Q: How does an antibody grip a patch of strands and loops where acidic side chains mingle with arginines and a few nonpolar groups? Any charge it covers gives up water and needs something in return. The target is the small ubiquitin-related modifier from Trichinella, and the binder is an antibody Fv.

Target sequence: MDSYFGSVYSVSNVNAMANDAESEANNAQSDFIQLRVVSQDGKEVTFRVKMDMPLIKLMKAYSERTGIGLGSGFVFDGSRLDDTKTPKELNMEDNDMIDVYQQQHGG

Starting design: VH: EVQLVESGGGLVQPGGSLRLSCAASGFTFSSHVMNWVRQAPGKGLEWVSMISKEGDITYYADSVKGRFTISRDNAKNSLSLQMNSLRDEDTAVYYCARNPPRKRSRDMDVWGQGTTVTVSS VL: DIQMTQSPSSVSASVGDRVTITCRASQGIYKFLAWYQQKPGKAPKFLIYAASTLQSGVPSRFSGSGSGTDFTLTISSLQPEDFATYYCLQDLSYPLTFGGGTKVEIK

Here is the predicted structure of the unmutated complex.
């Protein structure tokens, strides 16, 4: 139980990585990348994700761990993250960063 | 050559409004996050606001939140800052600045020359 | 918010001197630290990103170092054109925050 809760989230505990684990663990290691999700206060949660996995799964895992709503501002490379896309479709690389912050409107 | 040119500064009374513009040229404007940064007379730099490449995500410094609105028009290569309920402490030179083309960059590689806003009774 | 404390606020130096400017973050920011140079009446000029990488066209007498919370900009042999105010910027997360600046002036 402690392995999925605490100050450090294990990449191996993310559901997005474990959805068909045993058959492809070693062969698919080159098809995984590490993505770093950084909140407004600078705290970071790291996920290991499959290159062909829709990013909605990462966002849901992050939302479950942190309580942040799925409508929050998830940003990759200066644009709102399209959660229907995969890391491959967005040309993501190992250790790429996704920013998460509460959307602010002026006015 | 990459250029950013601010305009729209001027003298305004407290409580007034002013709209700043920034014209971009020499690069693909829609591929860059854009920022406003200001500098009060004799003071340091203060980041004011950012806007995402598509314009749908914005963030503001606490000092301007609720009063300023950043926007962009990618078809016209322009960035704007609508400033309402202006205060004396908003007196500054306002710079527009772009993020560099590098991934994971939130720093600002190209700046305009600035436009001056003076809020004075 | 991440506060950046920059020191000294000013330094008097002669041409040829080694000048060291420090910047401390209120929390760890890894290497998300940039340095800017600003001359009176001009926009800031981008010098260094990722704590230690020189922007193209910046003279090699400028160097940056540090990670985590403590960062240093060094000018190894001060030139007449280096008299300016220098700012650090944390760019880990929004809101972006600058240090208070260090004015380098002629002794």
């Amino acid at each position: 139980m402690d392995s999925y809760f605490g100050s450090v989230y294990s990449v191996s505990n993310v559901n997005a990585m474990a959805n068909d684990a045993e058959s492809e663990a070693n062969n698919a290691q080159s098809d995984f990348i590490q993505l770093r999700v950084v909140s407004q206060d600078g705290k970071e949660v790291t996920f290991r994700v499959k290159m062909d996995m829709p990013l909605i799964k990462l966002m849901k895992a992050y939302s479950e761990r942190t309580g942040i709503g799925l409508g929050s501002g998830f940003v990759f490379d200066g644009s709102r993250l399209d959660d229907t896309k995969t890391p491959k479709e967005l040309n993501m690389e190992d250790n790429d960063m996704i920013d998460v912050y509460q959307q602010q409107h002026g006015g | 050559e990459v250029q950013l040119v601010e305009s729209g500064g001027g003298l305004v009374q407290p409580g007034g409004s002013l709209r700043l513009s920034c014209a971009a040229s020499g690069f693909t404007f829609s591929s860059h996050v854009m920022n406003w940064v200001r500098q009060a007379p004799g003071k340091g730099l203060e980041w004011v606001s950012m806007i995402s490449k598509e314009g749908d995500i914005t963030y503001y410094a606490d000092s301007v939140k609720g009063r300023f609105t950043i926007s962009r028009d990618n078809a016209k290569n322009s960035l704007s800052l609508q400033m309402n309920s202006l205060r004396d402490e908003d007196t500054a030179v306002y710079y527009c600045a772009r993020n560099p083309p590098r991934k994971r960059s939130r720093d600002m590689d190209v700046w305009g020359q600035g436009t001056t806003v003076t809020v004075s009774s | 918010d991440i506060q950046m404390t920059q020191s000294p606020s000013s330094v008097s130096a002669s041409v040829g001197d080694r000048v060291t400017i420090t910047c401390r973050a209120s929390q760890g920011i890894y290497k998300f630290l940039a340095w800017y140079q600003q001359k009176p009446g001009k926009a800031p000029k981008f010098l260094i990103y990722a704590a230690s990488t020189l922007q193209s066209g910046v003279p090699s007498r400028f160097s940056g170092s540090g990670s985590g919370t403590d960062f240093t900009l060094t000018i190894s042999s001060l030139q007449p054109e280096d008299f300016a105010t220098y700012y650090c910027l944390q760019d880990l997360s929004y809101p972006l925050t600058f240090g208070g600046g260090t004015k380098v002036e002629i002794k």

A: We can compare variants, bearing in mind that every structure and every change in binding is computed, not measured. Each trial mutates the best design so far, called the parent. Binder residues carry VH or VL, and unlabelled residues belong to the target. Numbering is sequential along each chain.

Q: VH Lys103, in CDR-H3, forms a salt bridge with the target's Asp96 and hydrogen-bonds to the Asn91 backbone. Does VH p.Lys103Tyr make a weaker binder?

A: Yes, it is predicted to be weaker, so the parent stays. The mutant's placement is too uncertain to describe its contacts. Losing a positive charge beside Asp96 is a plausible cause, as is the ring's bulk.

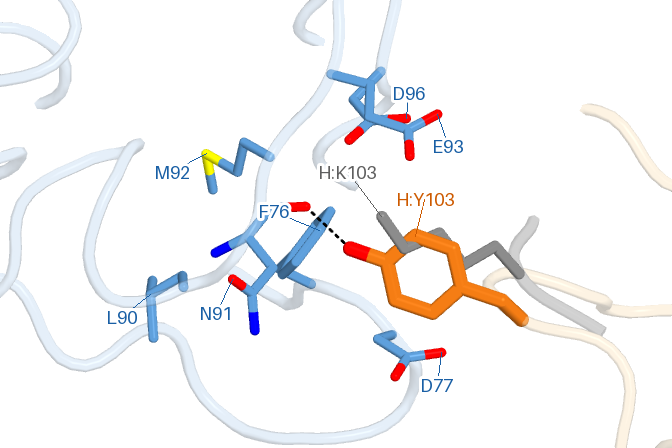
VH p.Lys103Tyr, with the old side chain gray, the new one orange, and target residues including Phe76, Asn91 and Asp96 blue. Only one of the repeated predictions is pictured each time, with dashes for its possible hydrogen bonds; some don't hold up in repeat predictions, and the text doesn't count them.

Q: VL Leu92, in CDR-L3, rests against Gly42. What happens to affinity with VL p.Leu92Met?

A: Predicted affinity holds steady, and leucine stays. Methionine only grazes Val8, Glu44 and Met97, while some VH packing along Gln103 to His105 disappears. Either flexible, nonpolar side chain seems acceptable here.

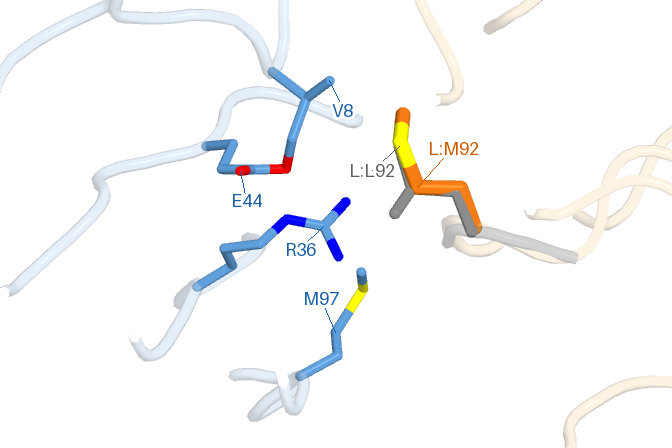
VL p.Leu92Met near the target's Val8, Glu44 and Met97, with the old binder laid onto the new pose.

Q: VL Tyr30, in CDR-L1, hydrogen-bonds to Glu44 on a target strand. Is VL p.Tyr30Arg beneficial, detrimental or neutral?

A: Neutral in the prediction, so it is not kept. Arginine forms a salt bridge with Glu44 but also sits near Arg36, and the attraction and repulsion may cancel.

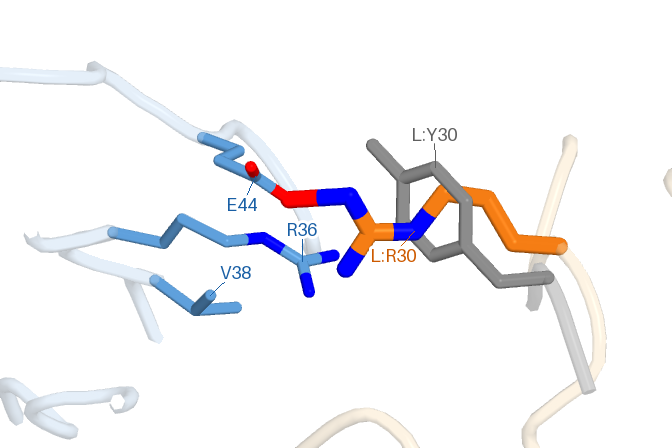
VL p.Tyr30Arg beside the target's Arg36, Val38 and Glu44.

Q: VH Arg106, in CDR-H3, makes a salt bridge with Asp99. Does VH p.Arg106Lys weaken binding?

A: No, predicted binding is stronger, and this becomes the parent. Lysine keeps the bridge. Nearby, VH Lys103 settles against Asp77, and VH Arg104 meets Met97 and hydrogen-bonds through its backbone to Asp77, although packing against Gly42, Gln103 and His105 is lost elsewhere. A smaller charged group may let the loop seat better.

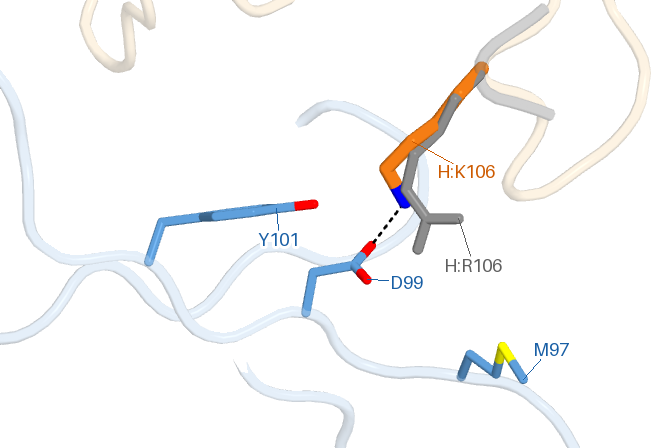
VH p.Arg106Lys with the target's Met97, Asp99 and Tyr101.

Q: VL Leu92 now only brushes Val38, Gly42, Met97 and Asp99. How does affinity respond to VL p.Leu92Ile?

A: Computed affinity falls, so leucine remains. Isoleucine retains just faint contact with Met97 and Asp99, and VH Arg104 comes away from Met97. Unlike leucine and methionine, isoleucine branches right next to the backbone, which may suit this loop poorly.

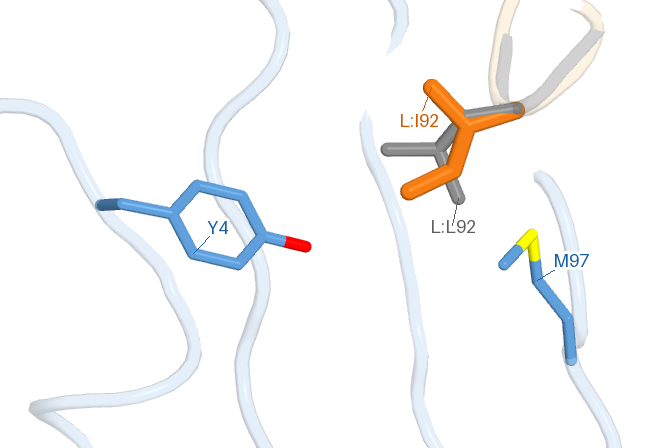
VL p.Leu92Ile near the target's Tyr4 and Met97, with the old binder overlaid on the new pose.

Q: VL Pro95, in CDR-L3, has no consistent contact with the target. Which label fits VL p.Pro95Asn: beneficial, detrimental or neutral?

A: Beneficial, by prediction, and it is carried forward. Asparagine merely skims Gln40. Farther off, VH Arg104 trades its Asp77 and Met97 contacts for hydrogen bonds to the Asp94 and Asn95 backbones, and VL Tyr94 leaves Tyr101. Direct contact explains little, so the gain may come from releasing proline's constraint on the loop.

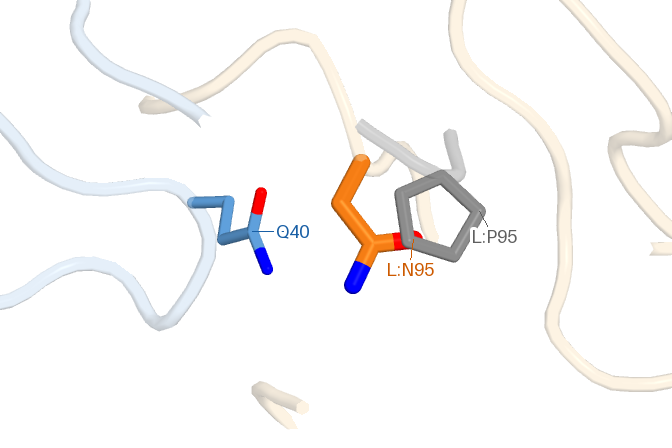
VL p.Pro95Asn beside the target's Gln40.

Q: With VL Asn95 just reaching Gln40, does VL p.Asn95Lys make the binder weaker?

A: No, modelled binding is about unchanged, and asparagine stays. Lysine touches Gln40 just as lightly. VL Leu92 gains contact with Met97, while VH Tyr59 loses its hydrogen bond to Gln40 and VH Arg104 lets go of the target's Asn95. This fits the idea that removing proline matters more than which of these replaces it.

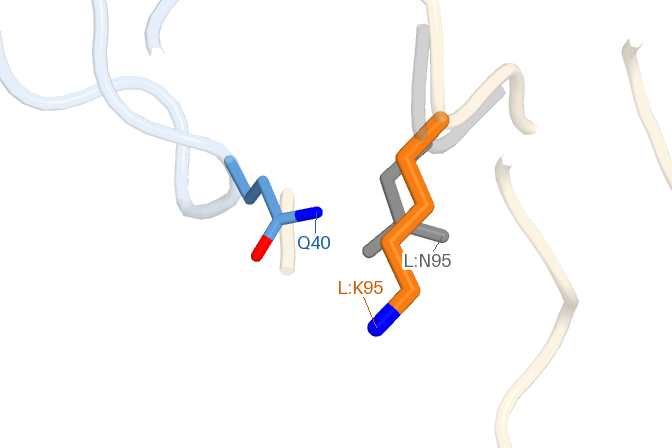
VL p.Asn95Lys next to the target's Gln40.

Q: VH Ile57, in CDR-H2, lies against Val75, Arg80 and Tyr101. What does VH p.Ile57Leu do to affinity?

A: It is expected to hold steady, so the parent stands. Leucine covers the same residues, though some distant contacts of VH Arg104 and VL Gln27 lapse. This patch appears to accept either shape of hydrocarbon.

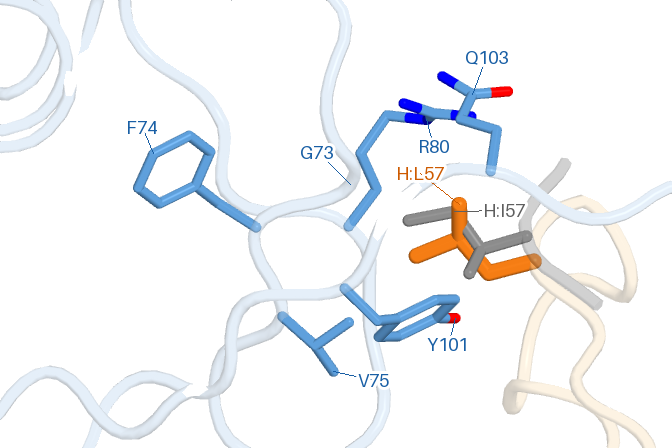
VH p.Ile57Leu among the target's Val75, Arg80 and Tyr101.

Q: VL Tyr94, in CDR-L3, presses against Asp99. Would you call VL p.Tyr94Gly beneficial, detrimental or neutral?

A: Beneficial, with a large predicted gain, and it becomes the parent. Glycine itself hardly meets Ser39, Gln40 and Tyr101. However, VH Met50 now lies against Tyr101, VH Ile57 reaches Gly73, and the VH Asp56 backbone hydrogen-bonds to Arg80. Some polar contacts go, including the salt bridge from VH Lys53 to Asp77. The ring may have held the surfaces apart or screened Asp99 from water, and glycine's flexibility may also help.

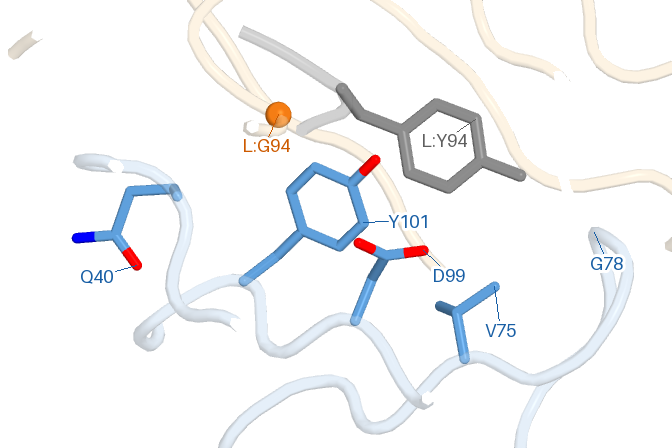
VL p.Tyr94Gly with the target's Gln40, Asp99 and Tyr101.

Q: VL Gly94 has only that glancing contact with Ser39, Gln40 and Tyr101. Is binding weaker with VL p.Gly94Pro?

A: Yes, predicted binding weakens, and glycine is retained. Proline fits against those residues and Asp99, but the backbone hydrogen bond between VL Asn95 and Gln40 breaks. So do the hydrogen bonds from VH Lys106 to Tyr101 and from the VH Asp56 backbone to Arg80. The added packing probably cannot repay the loss of room and flexibility.

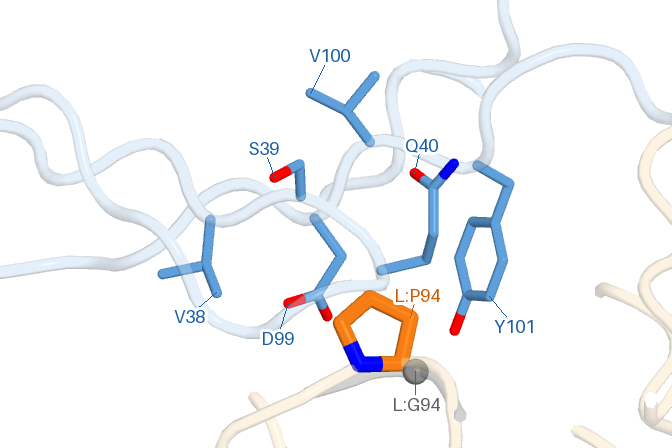
VL p.Gly94Pro near the target's Ser39, Gln40, Asp99 and Tyr101, with the old binder superimposed on the new pose.

Q: VH Lys106 pairs with Asp99 and hydrogen-bonds to Tyr101. Where does affinity go with VH p.Lys106Asn?

A: It stays level in the prediction, and lysine remains. Asparagine scarcely reaches either partner. VH Tyr59 regains its hydrogen bond to Gln40, while VL Tyr30 loses its bond to Arg36. The salt bridge looks dispensable, suggesting that lysine's advantage over arginine lies in size or shape.

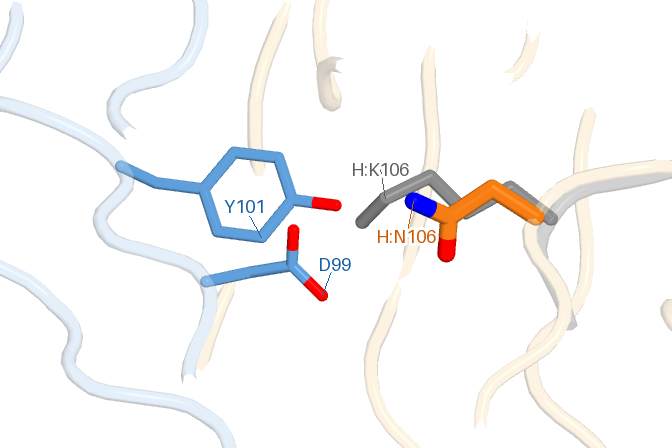
VH p.Lys106Asn beside the target's Asp99 and Tyr101.

Q: VH Asp56, in CDR-H2, holds Arg80 through a salt bridge, packing and a backbone hydrogen bond. Is VH p.Asp56Arg helpful, harmful or neutral?

A: Neutral as modelled, so aspartate stays. Arginine still lies against Arg80 despite their like charges. VH Glu54 shifts its hydrogen bonding from Ser79 to the Arg80 backbone, and VH Lys53 recovers its salt bridge with Asp77. These neighbours may compensate for the charge reversal.

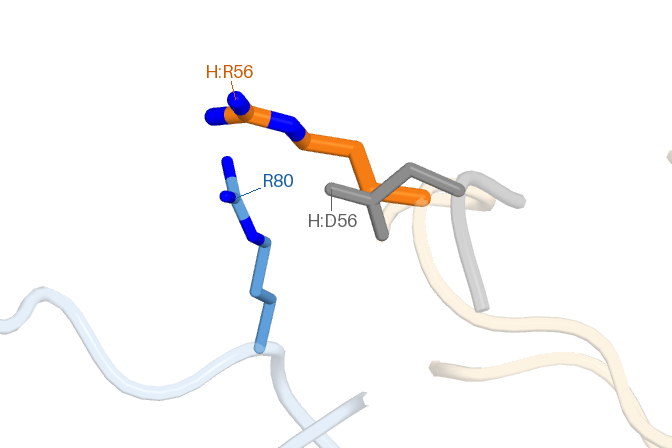
VH p.Asp56Arg alongside the target's Arg80.

Q: VH Lys53, in the same loop, hydrogen-bonds to the Asp77 backbone and rests on Gly78, bonding with it backbone to backbone. Does VH p.Lys53Thr weaken the binder?

A: No, computed binding is much the same, and the parent is kept. Threonine preserves the Gly78 contacts and adds hydrogen bonds to that backbone and to Ser79, while VH Glu54 loses its hold on Ser79. The backbone pairing, which both residues supply, may matter more than the charge.

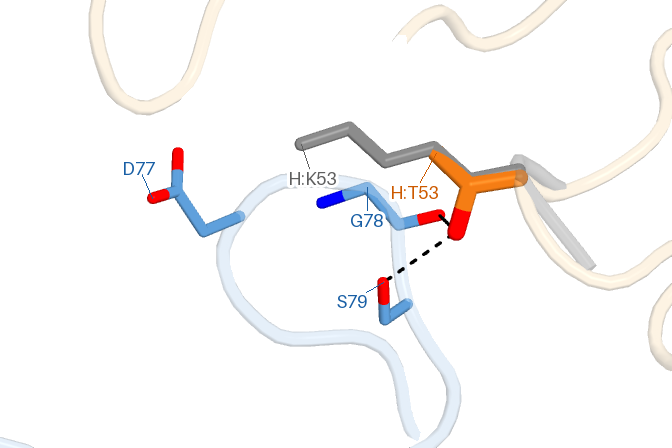
VH p.Lys53Thr with the target's Asp77, Gly78 and Ser79.

Q: In this parent, VL Tyr30 leans on Arg36 and hydrogen-bonds to both it and Glu44. What happens to affinity when VL p.Tyr30Arg is introduced here?

A: Predicted affinity again holds steady, and tyrosine stays. Arginine pairs with Glu44 and lies against Arg36. As before, the neighbouring positive charge probably offsets the salt bridge.

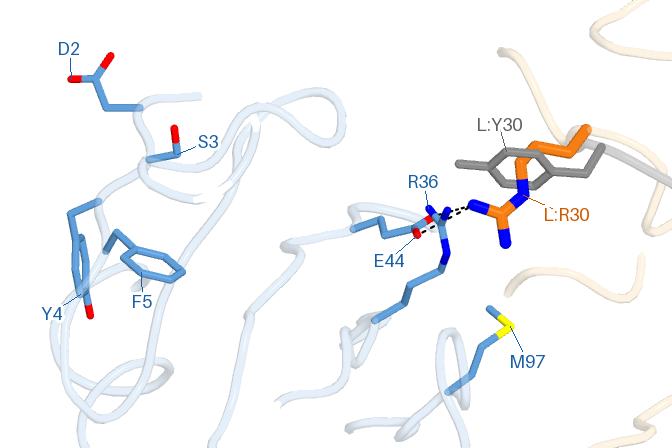
VL p.Tyr30Arg amid target residues including Tyr4, Arg36 and Glu44.

Q: Starting from those same tyrosine contacts with Arg36 and Glu44, is VL p.Tyr30His beneficial, detrimental or neutral?

A: The prediction is neutral, and the parent is unchanged. Histidine hydrogen-bonds to both partners without the packing against Arg36. Like tyrosine's hydroxyl, its ring can donate and accept hydrogen bonds, which may suit this pair of opposite charges.

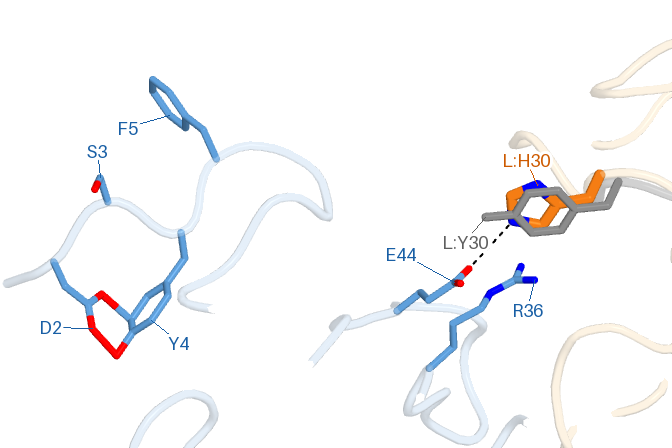
VL p.Tyr30His near the target's Tyr4, Arg36 and Glu44.

Q: VH Arg104, in CDR-H3, forms a salt bridge with Asp99, lies along Met97 and bonds through its backbone to Asp77. Does VH p.Arg104Met give a weaker binder?

A: No, predicted binding is about equal, and arginine stays. Methionine keeps only the Met97 contact. Elsewhere, packing grows around Asp99, Glu44 and Met97, while hydrogen bonds to Tyr101 and Arg36 drop out. The extra packing may balance the lost polar contacts.

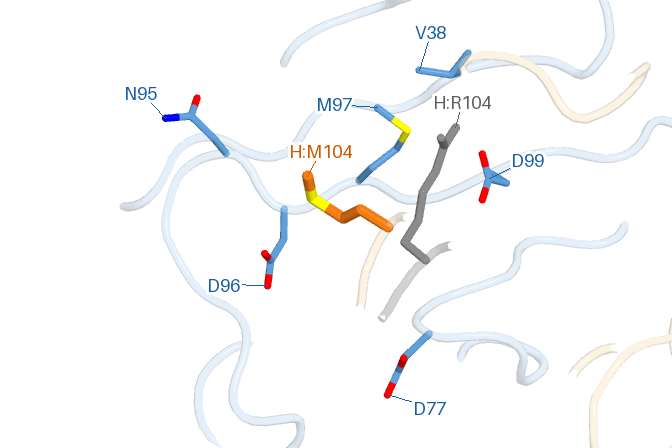
VH p.Arg104Met with the target's Asp77, Met97 and Asp99.

Q: VL Ser93, in CDR-L3, sits against Gln40 and hydrogen-bonds to its backbone. How does affinity fare with VL p.Ser93Pro?

A: Modelled affinity falls, so serine is kept. The binder shifts on the target, with proline against Val38, Ser39, Asp99 and Tyr101. VH Arg104 loses its links to Asp77 and Asp99, and VH Lys106 its bond to Tyr101, although VH Lys53 regains its bridge to Asp77. Proline lacks serine's hydrogen-bond donors and stiffens the backbone, which likely unseats the loop.

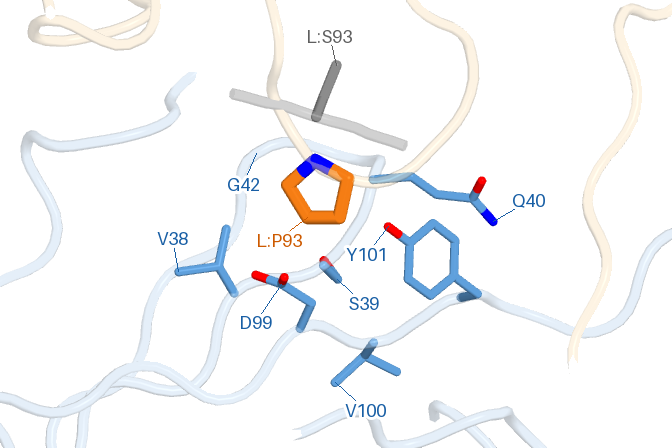
VL p.Ser93Pro among the target's Val38, Ser39, Gln40, Asp99 and Tyr101.

Q: The parent's VH Arg104 engages Asp77, Met97 and Asp99. How would you label VH p.Arg104Lys: beneficial, detrimental or neutral?

A: Neutral by prediction, and it is not adopted. Lysine hydrogen-bonds to the backbone of the target's Asn95 instead. VH Lys53 pairs with Asp77 and VH Tyr59 bonds to Gln40, while VH Lys106 loses its bond to Tyr101. As with methionine, the interface seems able to redistribute its contacts.

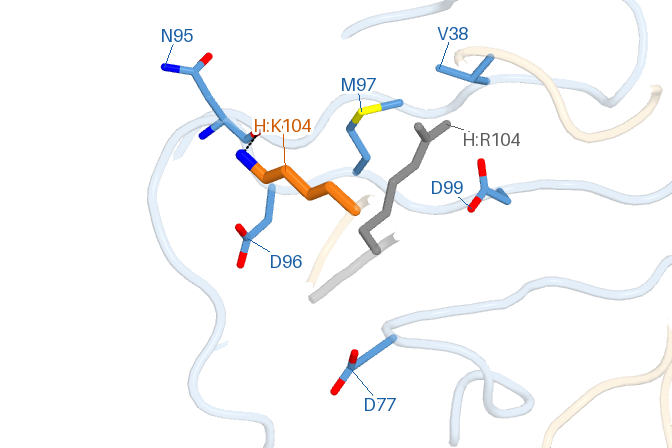
VH p.Arg104Lys near the target's Asp77, Asn95, Met97 and Asp99.

Q: Which design ranks best overall?

A: The one combining VH p.Arg106Lys, VL p.Pro95Asn and VL p.Tyr94Gly. It is predicted to bind far better than the starting design, and its interface is modelled with confidence.

Its sequence: VH: EVQLVESGGGLVQPGGSLRLSCAASGFTFSSHVMNWVRQAPGKGLEWVSMISKEGDITYYADSVKGRFTISRDNAKNSLSLQMNSLRDEDTAVYYCARNPPRKRSKDMDVWGQGTTVTVSS VL: DIQMTQSPSSVSASVGDRVTITCRASQGIYKFLAWYQQKPGKAPKFLIYAASTLQSGVPSRFSGSGSGTDFTLTISSLQPEDFATYYCLQDLSGNLTFGGGTKVEIK

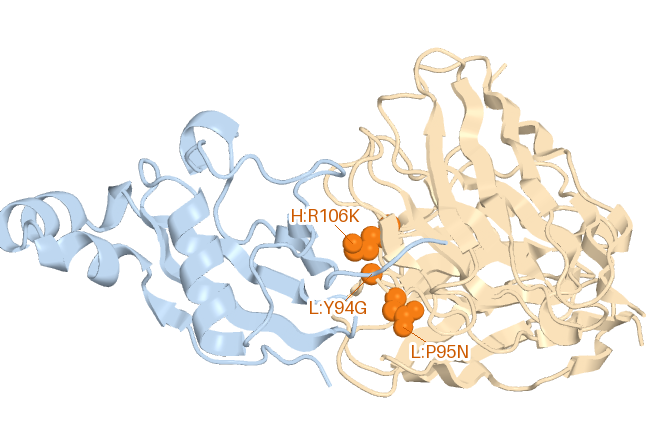
The whole final complex, with the target pale blue, the binder pale orange, and side chains that differ from the start as orange spheres.

Q: What does this target want from a binder?

A: The predictions most clearly favor a compact, pliable CDR-L3 against Gln40: serine at VL 93, glycine at VL 94, and asparagine or lysine at VL 95. They disfavor proline at all three positions and tyrosine at VL 94. At VL 92, they accept leucine or methionine but disfavor isoleucine.

Facing the acidic Asp96 and Asp99, they favor lysine over tyrosine at VH 103 and something smaller than arginine at VH 106. Positive charge is not needed everywhere, since methionine at VH 104 and asparagine at VH 106 are each tolerated.

CDR-H2 carries much of the remaining modelled interface, with backbone pairing from VH 53 to Gly78, isoleucine or leucine at VH 57 over Val75, and VH Met50 and VH Tyr59 against Tyr101, though those last two are not varied. VL 30 accepts several hydrogen-bonding partners for Glu44. Overall, the predictions favor giving the loops room to settle, and avoiding extra packing that costs them their fit.